Editing a minibinder against gonadal protein gdl

The starting design is a 65-residue minibinder with four helices, resting against a mostly helical face of gonadal protein gdl from Baetidae. Every structure and binding outcome here is computed, and none is measured.

Target sequence: MEETCNVDQEALQRKLDFYLNKLRLLAKPLSAELRQKISDELLARLALSLLNETVFAIVNGLMEIQHVTESQLEQQRMALTKQHRFEKARLVQALKESSESSEIRKRRMDELEQNHSEALKELDISIIGQFDHKVADQQCTLELAGVPGFFVTTNPVDVQAQMHLLDFIIQLSVLKPN

Starting binder: MKAKKLKKAIKELFKNSRYYGLIEKLLEEVSDDDDDAEDLIEKLKSRGIPFFYFYFIIELLKKIR

Predicted starting complex, target first:
Amino acid sequence: MEETCNVDQEALQRKLDFYLNKLRLLAKPLSAELRQKISDELLARLALSLLNETVFAIVNGLMEIQHVTESQLEQQRMALTKQHRFEKARLVQALKESSESSEIRKRRMDELEQNHSEALKELDISIIGQFDHKVADQQCTLELAGVPGFFVTTNPVDVQAQMHLLDFIIQLSVLKPN
Amino acid sequence: MKAKKLKKAIKELFKNSRYYGLIEKLLEEVSDDDDDAEDLIEKLKSRGIPFFYFYFIIELLKKIR
């Protein structure tokens, strides 16, 4: 009983040391500005939080949701460009059969291309807004889970630091402590 | 294609993003007008830009070409 408790505590200490050492190594190339946000104290708190697999599961789930969302939005954009190619082909054919002046035919093509450009721009702006929302959702989810270093913010240095912390967690998630 | 043209396109696309401050900060840190656009993309990848924005940066590269 007591020897089993000592072995479990030693195994946890080795796991903590493994994560903390890896986090310190990953943080080593960061700028002084980022190290103000990603302190050794923060890395120690993060290493402790990683001991029970829950943070890894949350982060992996967030990445899966992100990848599905990216695929869905890519498909939406591809569908729009496919529709635009179809509409342009129909107009080209209609203009071959038209008795309208060359000036009017050019104006109709220019208007279609302008409409397509505006529609694609509006879709891209909407997609970027959806990714912005996903960043905020990830911050909120990790904050509510108690993961050190995460909170809702738009401050550039804070967001950059959180992106590095997220990358650290992902990198550690594929490693096995010895 | 030159990094200057891609940088301008990125700024225009992301100008209304709530994280535009991060985009602008990273572009100023890594931008070199003599770089190819691909060099700029590689530098941005190393600096902690949100992962999913790279889809649109690559699409911008294709459009500008």

The loop after the binder's first helix lies over target Asp132. Its second helix meets target Pro156 and Gln160, and its fourth runs across target Phe131.

1. Does Asn16Lys, at a binder loop position with no steady target contact, help or harm binding? Neither, the prediction says. Lysine also finds no partner, which probably explains the indifference. The starting design remains the best design so far.

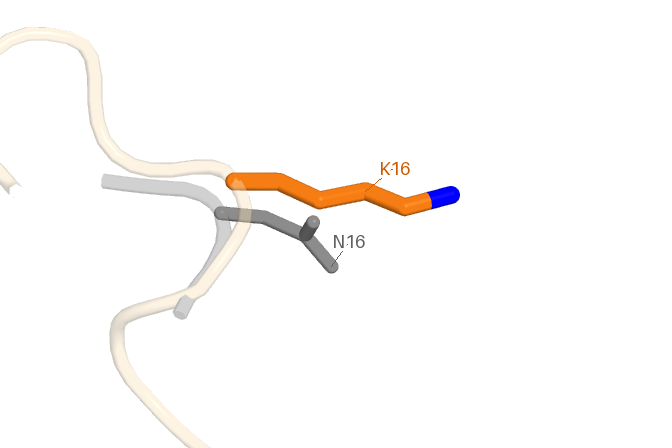
Asn16Lys, with the old side chain gray and the new one orange; target residues, blue in close-ups, are too distant to appear here. These views use one predicted model apiece and draw its polar contacts as dashes; the text follows the consensus of the predictions, so the two can differ.

2. Binder Arg18 packs against target Asp132 and Thr154, binder Glu29 sits near target Glu33, and binder Ser46 grazes target His164. Do Arg18Gly, Glu29Ala and Ser46Pro make the binder stick better? No, predicted binding is worse. Gly18 keeps a backbone hydrogen bond to target Asp132 but loses the packing, and the other two make no steady contact. Lost packing or a proline in a helix may be responsible.

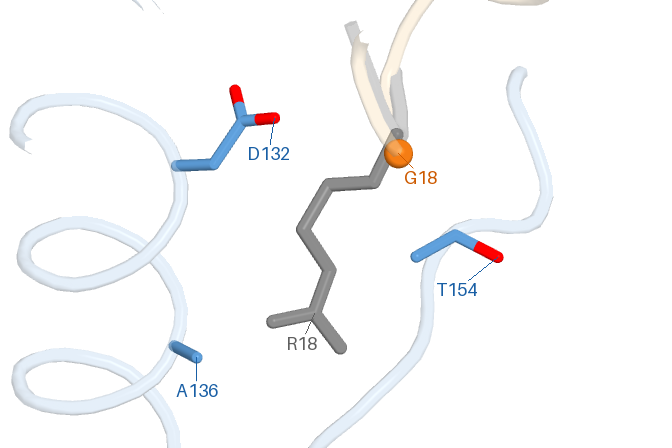
Arg18Gly beside target Asp132, Ala136 and Thr154.

3. Binder Ser17 hydrogen-bonds to target Asp132, while binder Tyr55 brushes target Glu74. Is binding enhanced by Ser17Asn with Tyr55Gln? No, it is predicted to be greatly diminished, and the binder cannot be placed reliably. Asparagine may fit poorly where the small hydroxyl sits, though neither edit is tested alone.

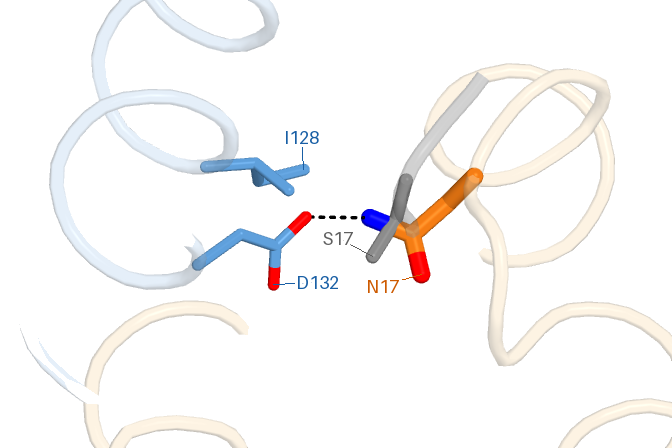
Ser17Asn beside target Ile128 and Asp132.

4. Binder Ser17 and Arg18 both hydrogen-bond to target Asp132, and binder Lys63 lies near the like charge of target Arg77. Should we worry about Ser17Pro, Arg18His and Lys63Ile? Yes, binding is predicted to worsen sharply, with no trustworthy pose. Proline has neither a hydroxyl nor a backbone NH, so it may undo the loop's grip.

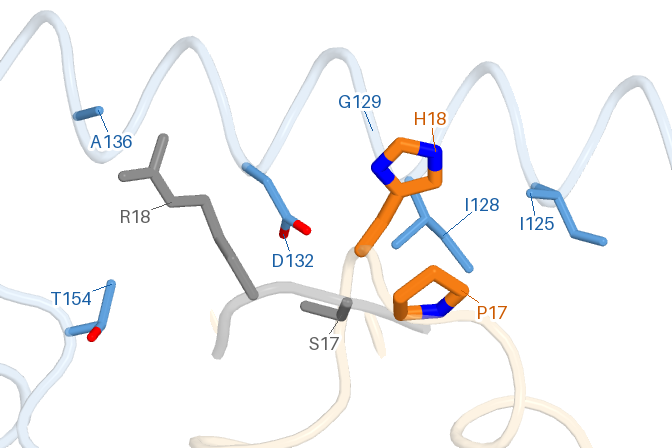
Arg18His and Ser17Pro, laid onto the earlier pose, near target Ile128, Asp132 and Thr154.

5. Binder Glu59 has no steady target partner. Does Glu59Arg bring stronger binding? No, computed binding about matches the best design so far. Arginine forms a salt bridge with target Glu74, but such pairs often gain little in competition with water. The edit is set aside.

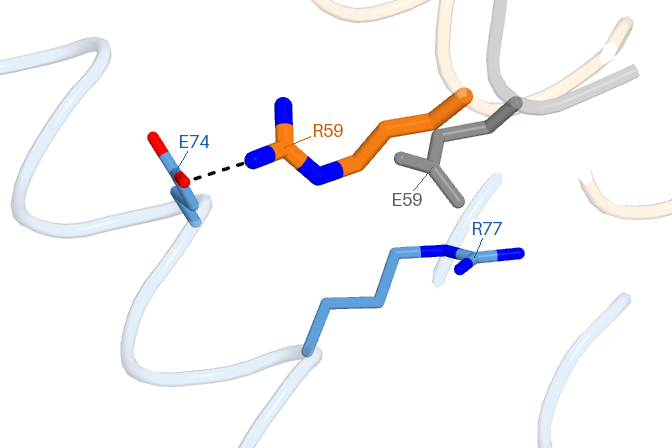
Glu59Arg beside target Glu74 and Arg77.

6. Binder Glu12 pairs with target Lys121, while binder Lys25 pairs with target Glu33 and hydrogen-bonds to target Gln160. What do Glu12Gly and Lys25Glu mean for engagement? Weaker engagement is predicted. Both salt bridges and the hydrogen bond disappear, leaving Glu25 against target Pro156. The loss of complementary charges is a likely cause.

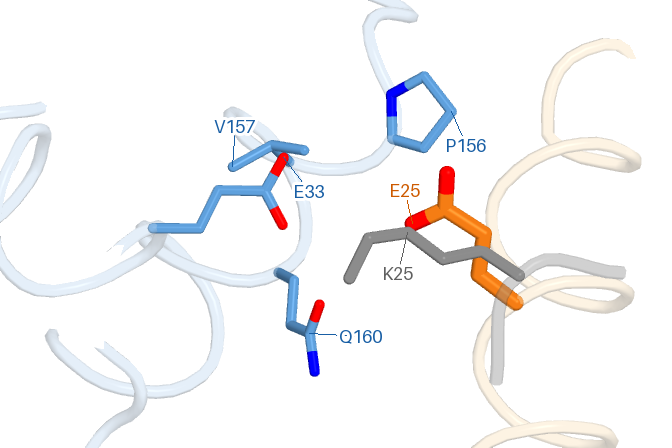
Lys25Glu beside target Glu33, Pro156 and Gln160.

7. Binder Tyr55 only skims target Glu74. Does Tyr55Met help or harm? Neither, really, in the prediction. Methionine settles against target Glu70, apparently trading one marginal contact for another, and is not kept.

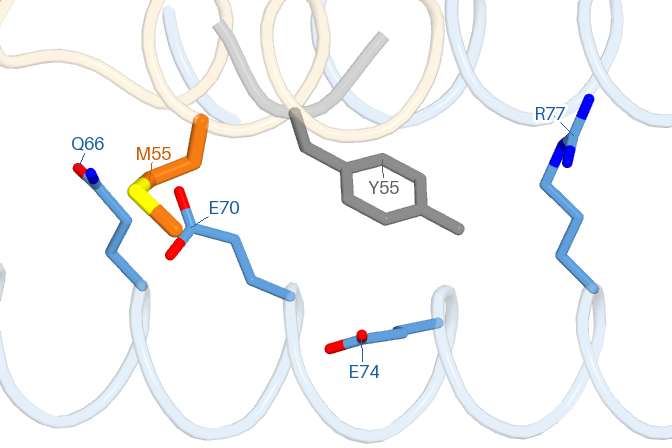
Tyr55Met beside target Gln66, Glu70, Glu74 and Arg77.

8. Binder Phe14 and Pro50 rest on target Ile128 and Met163 respectively, and binder Ser46 grazes target His164. Do Phe14Val, Ser46Glu and Pro50Ile improve the hold? No, modelled binding is far worse. Valine scarcely reaches target Ile128, the other two lose contact, and the salt bridge to target Lys121 goes. Thinning two hydrophobic contacts at once probably hurts.

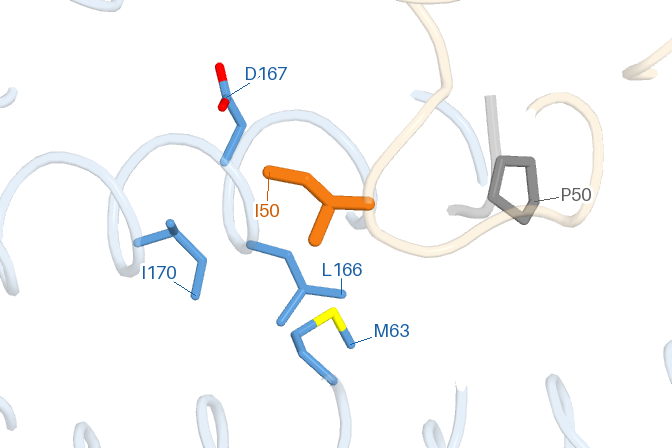
Pro50Ile, with the old binder laid onto the new pose, near target Met63, Leu166, Asp167 and Ile170.

9. Binder Phe51 lies against target Asp167 and Ile170. Does Phe51Ile enhance binding? No, it is predicted to be essentially unaltered. Isoleucine meets target Gln66 instead, perhaps offsetting what is lost. The starting design still stands.

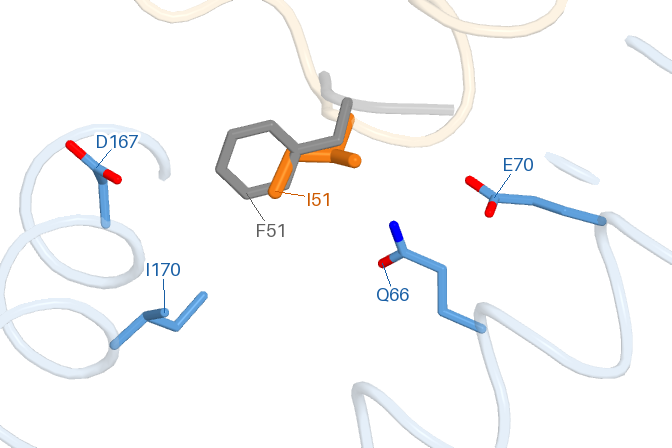
Phe51Ile beside target Gln66, Glu70, Asp167 and Ile170.

10. Binder Phe52 touches target Gln66, Phe131 and Val135, and binder Phe56 touches target Asp124, Ile127 and Phe131. Do Phe52Ile and Phe56Tyr strengthen binding? Yes, stronger binding is predicted. Ile52 exchanges target Val135 for Glu70 and Lys134. Tyr56 keeps its ring contacts, adds target Arg77 and Ile128, and hydrogen-bonds to target Asp124. A hydroxyl plausibly suits this polar rim of a hydrophobic patch, though credit belongs to the pair. This candidate becomes the best design so far.

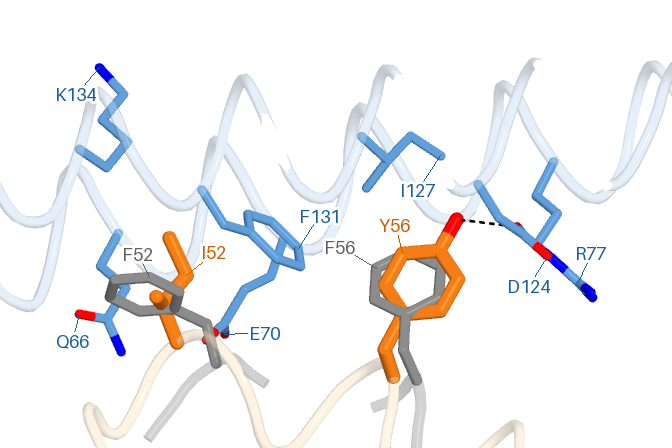
Phe56Tyr and Phe52Ile among target Gln66, Arg77, Asp124, Phe131 and Lys134.

11. Binder Ser17 bonds to target Asp132, binder Ile52 sits by target Phe131, and binder Glu59 now lies near target Glu74. Are Ser17Gln, Ile52Lys and Glu59Asp cause for concern? Yes, predicted binding falls steeply and the binder shifts. Gln17 bonds to the backbone of target Ile125 instead, Lys52 just reaches target Glu70, and Asp59 has no partner. A longer loop side chain and a charge at a packing position may both disturb the fit.

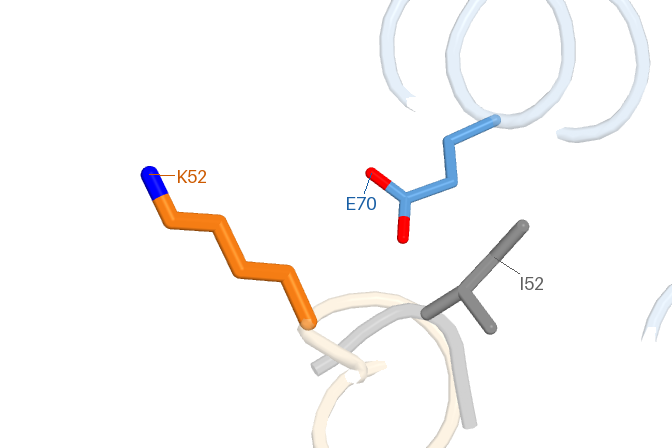
Ile52Lys, with the old binder laid onto the new pose, near target Glu70.

12. Binder Tyr19 nestles among target Asp132, Val135, Thr154 and Val159, and binder Tyr55 leans on target Glu74. How do Tyr19His and Tyr55Glu affect engagement? It is expected to weaken. Histidine retains only target Thr154, and Glu55 grazes target Glu70. The smaller ring probably underfills its site, while glutamate brings negative charge to an acidic patch.

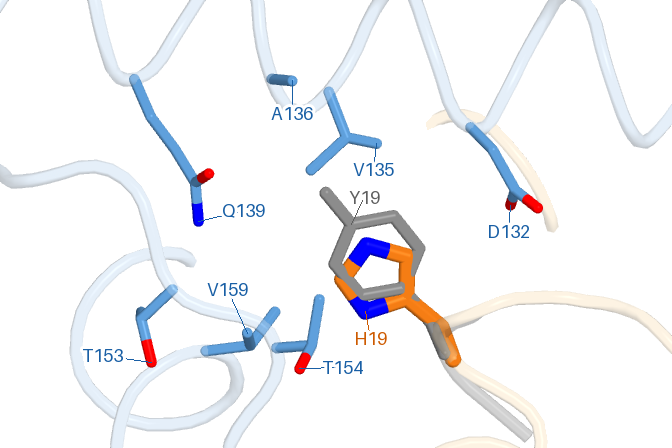
Tyr19His beside target Asp132, Val135, Thr154 and Val159.

13. Binder Ile52 contacts target Gln66, Glu70, Phe131 and Lys134, with binder Tyr55 against target Glu74. Do Ile52Ala and Tyr55Arg help or harm? They harm predicted binding. Alanine keeps only target Gln66, and a salt bridge from Arg55 to target Glu70 seemingly cannot repay the lost packing.

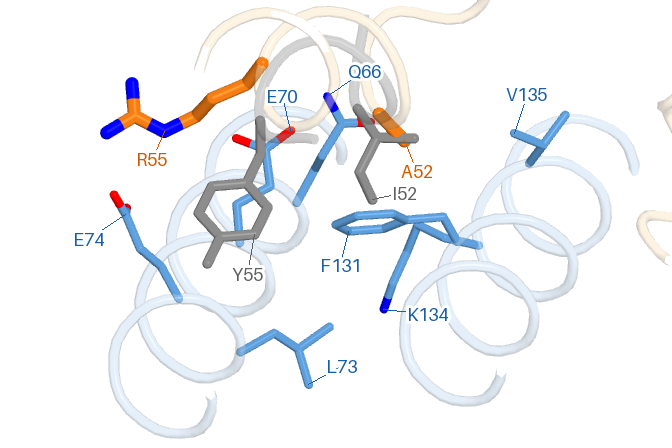
Ile52Ala and Tyr55Arg among target Gln66, Glu70, Glu74 and Phe131.

14. Binder Pro50 touches target Val135 and Met163, and binder Tyr56 spans the patch from target Asp124 to Phe131. Do Pro50Trp and Tyr56Ala make the binder stick better? No, computed binding is much worse. The pose moves, Trp50 merely brushes target Glu70, and Ala56 has no steady contact. Bulk in a compact loop and a missing ring could each be costly.

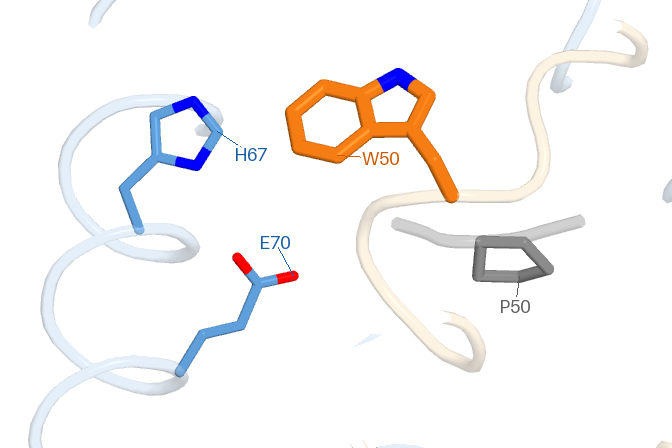
Pro50Trp, with the old binder laid onto the new pose, near target His67 and Glu70.

15. Starting from those same contacts, is binding enhanced by Pro50Asn and Tyr56Trp? No, it is diminished in the prediction. Asn50 retains target Met163, and Trp56 still packs but lacks the hydrogen bond to target Asp124. Binder Phe51 also leaves target Asp167 and Ile170, suggesting that the disturbance spreads.

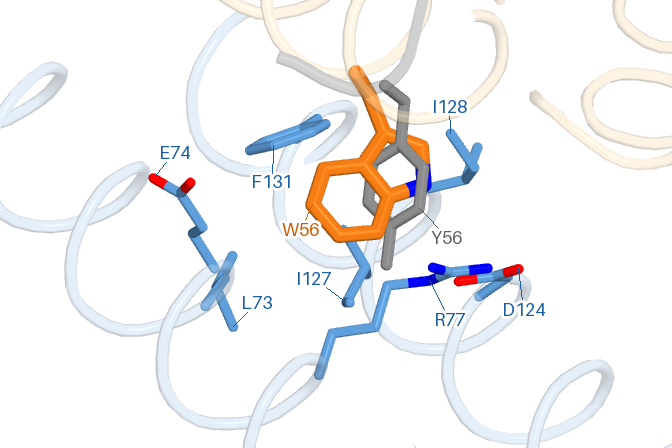
Tyr56Trp beside target Glu74, Arg77, Asp124, Ile127 and Phe131.

16. Binder Phe51 meets target Asp167 and Ile170, binder Glu59 faces the like charge of target Glu74, and binder Leu60 has no steady partner. Do Phe51Trp, Glu59Arg and Leu60Val beat the best design so far? Yes, modelled binding is stronger, and all three carry forward. Trp51 adds target Met63, Met163 and Leu166, Arg59 forms a salt bridge with target Glu74, and Val60 touches target Arg77. Fuller hydrophobic coverage is a plausible reason, since Glu59Arg alone changes little in candidate 5, but the contributions are not separated here.

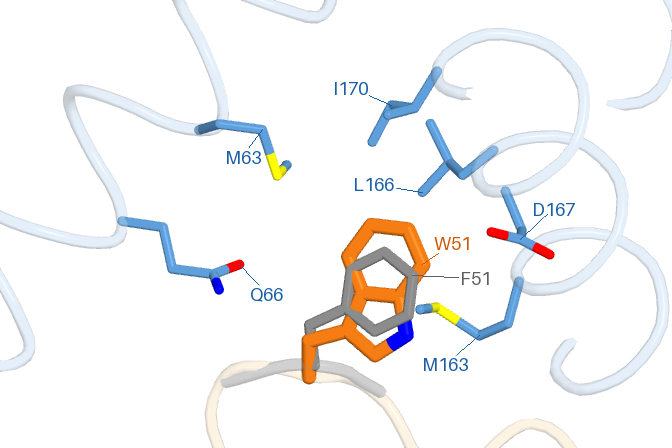
Phe51Trp among target Met63, Met163, Leu166, Asp167 and Ile170.

17. Binder Leu13 rests on target Asp124 and Ile128, while binder Tyr19 and Pro50 share target Val135 and Val159. Might Leu13Phe, Tyr19Ser and Pro50Trp wreck binding? Yes, it is predicted to be far worse, and no dependable pose emerges. Serine may leave a gap while the larger residues crowd their neighbors.

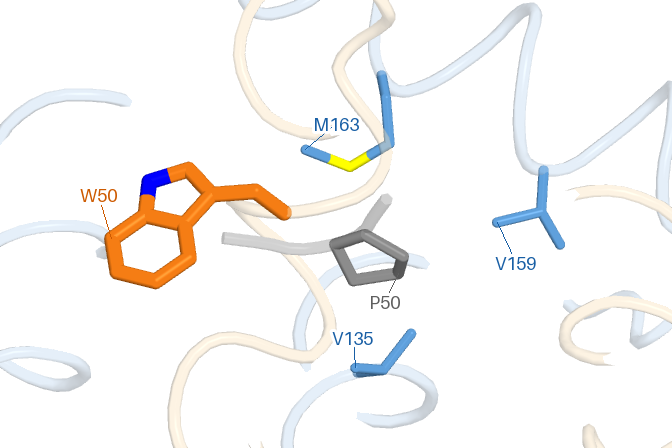
Pro50Trp, laid onto the earlier pose, near target Val135, Val159 and Met163.

18. Binder Tyr55 now packs against target Glu70 and Glu74, hydrogen-bonding to the latter. What follows from Tyr55Lys? Stronger engagement is predicted, and the edit is kept. Lysine only grazes those glutamates, while binder Lys15 and Asn16 gain contact with target Ile125. Attraction to the acidic patch may help, but the local contacts do not explain the gain.

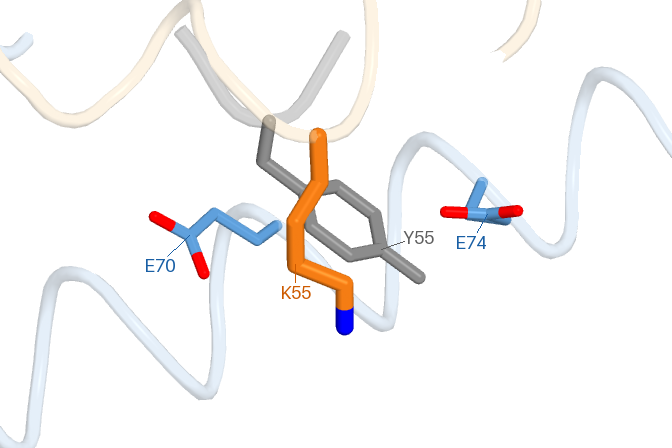
Tyr55Lys beside target Glu70 and Glu74.

Candidate 18 is the best overall and is predicted to bind far better than the start. It carries Phe51Trp, Phe52Ile, Tyr55Lys, Phe56Tyr, Glu59Arg and Leu60Val.

Final binder: MKAKKLKKAIKELFKNSRYYGLIEKLLEEVSDDDDDAEDLIEKLKSRGIPWIYFKYIIRVLKKIR

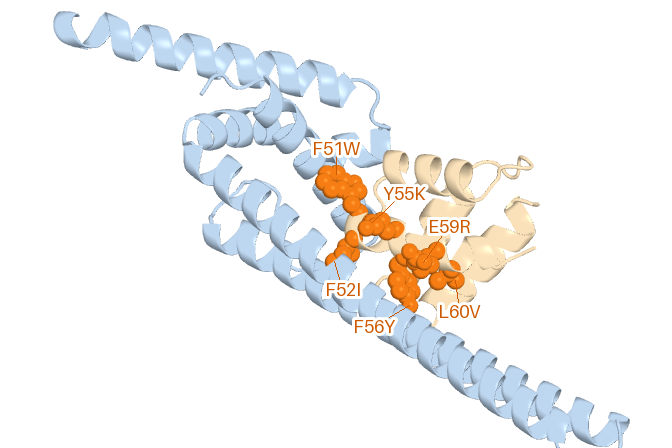
The final complex, with the target pale blue, the binder pale orange and the changed side chains as orange spheres.

The predictions favor a binder loop that holds target Asp132 through Ser17 and Arg18, with Tyr19 and a compact Pro50 covering target Val135 and Val159. Along the binder's fourth helix, they favor a large aromatic at 51 against target Met163 and Leu166, a branched hydrophobic residue at 52 against target Phe131, and tyrosine at 56 reaching target Asp124. Binder Tyr53 also bonds to target Asp132, but is never varied. Around this core, they favor binder Lys55 and Arg59 near target Glu70 and Glu74, binder Phe14 on target Ile128, and salt bridges to target Lys121 and Glu33.

The predictions disfavor replacing binder Ser17 or Pro50, shrinking Tyr19 or Tyr56, putting alanine or lysine at 52, and placing acidic side chains near the target's glutamates. Each of these warnings comes from combined edits, so the cost of any single change remains an inference.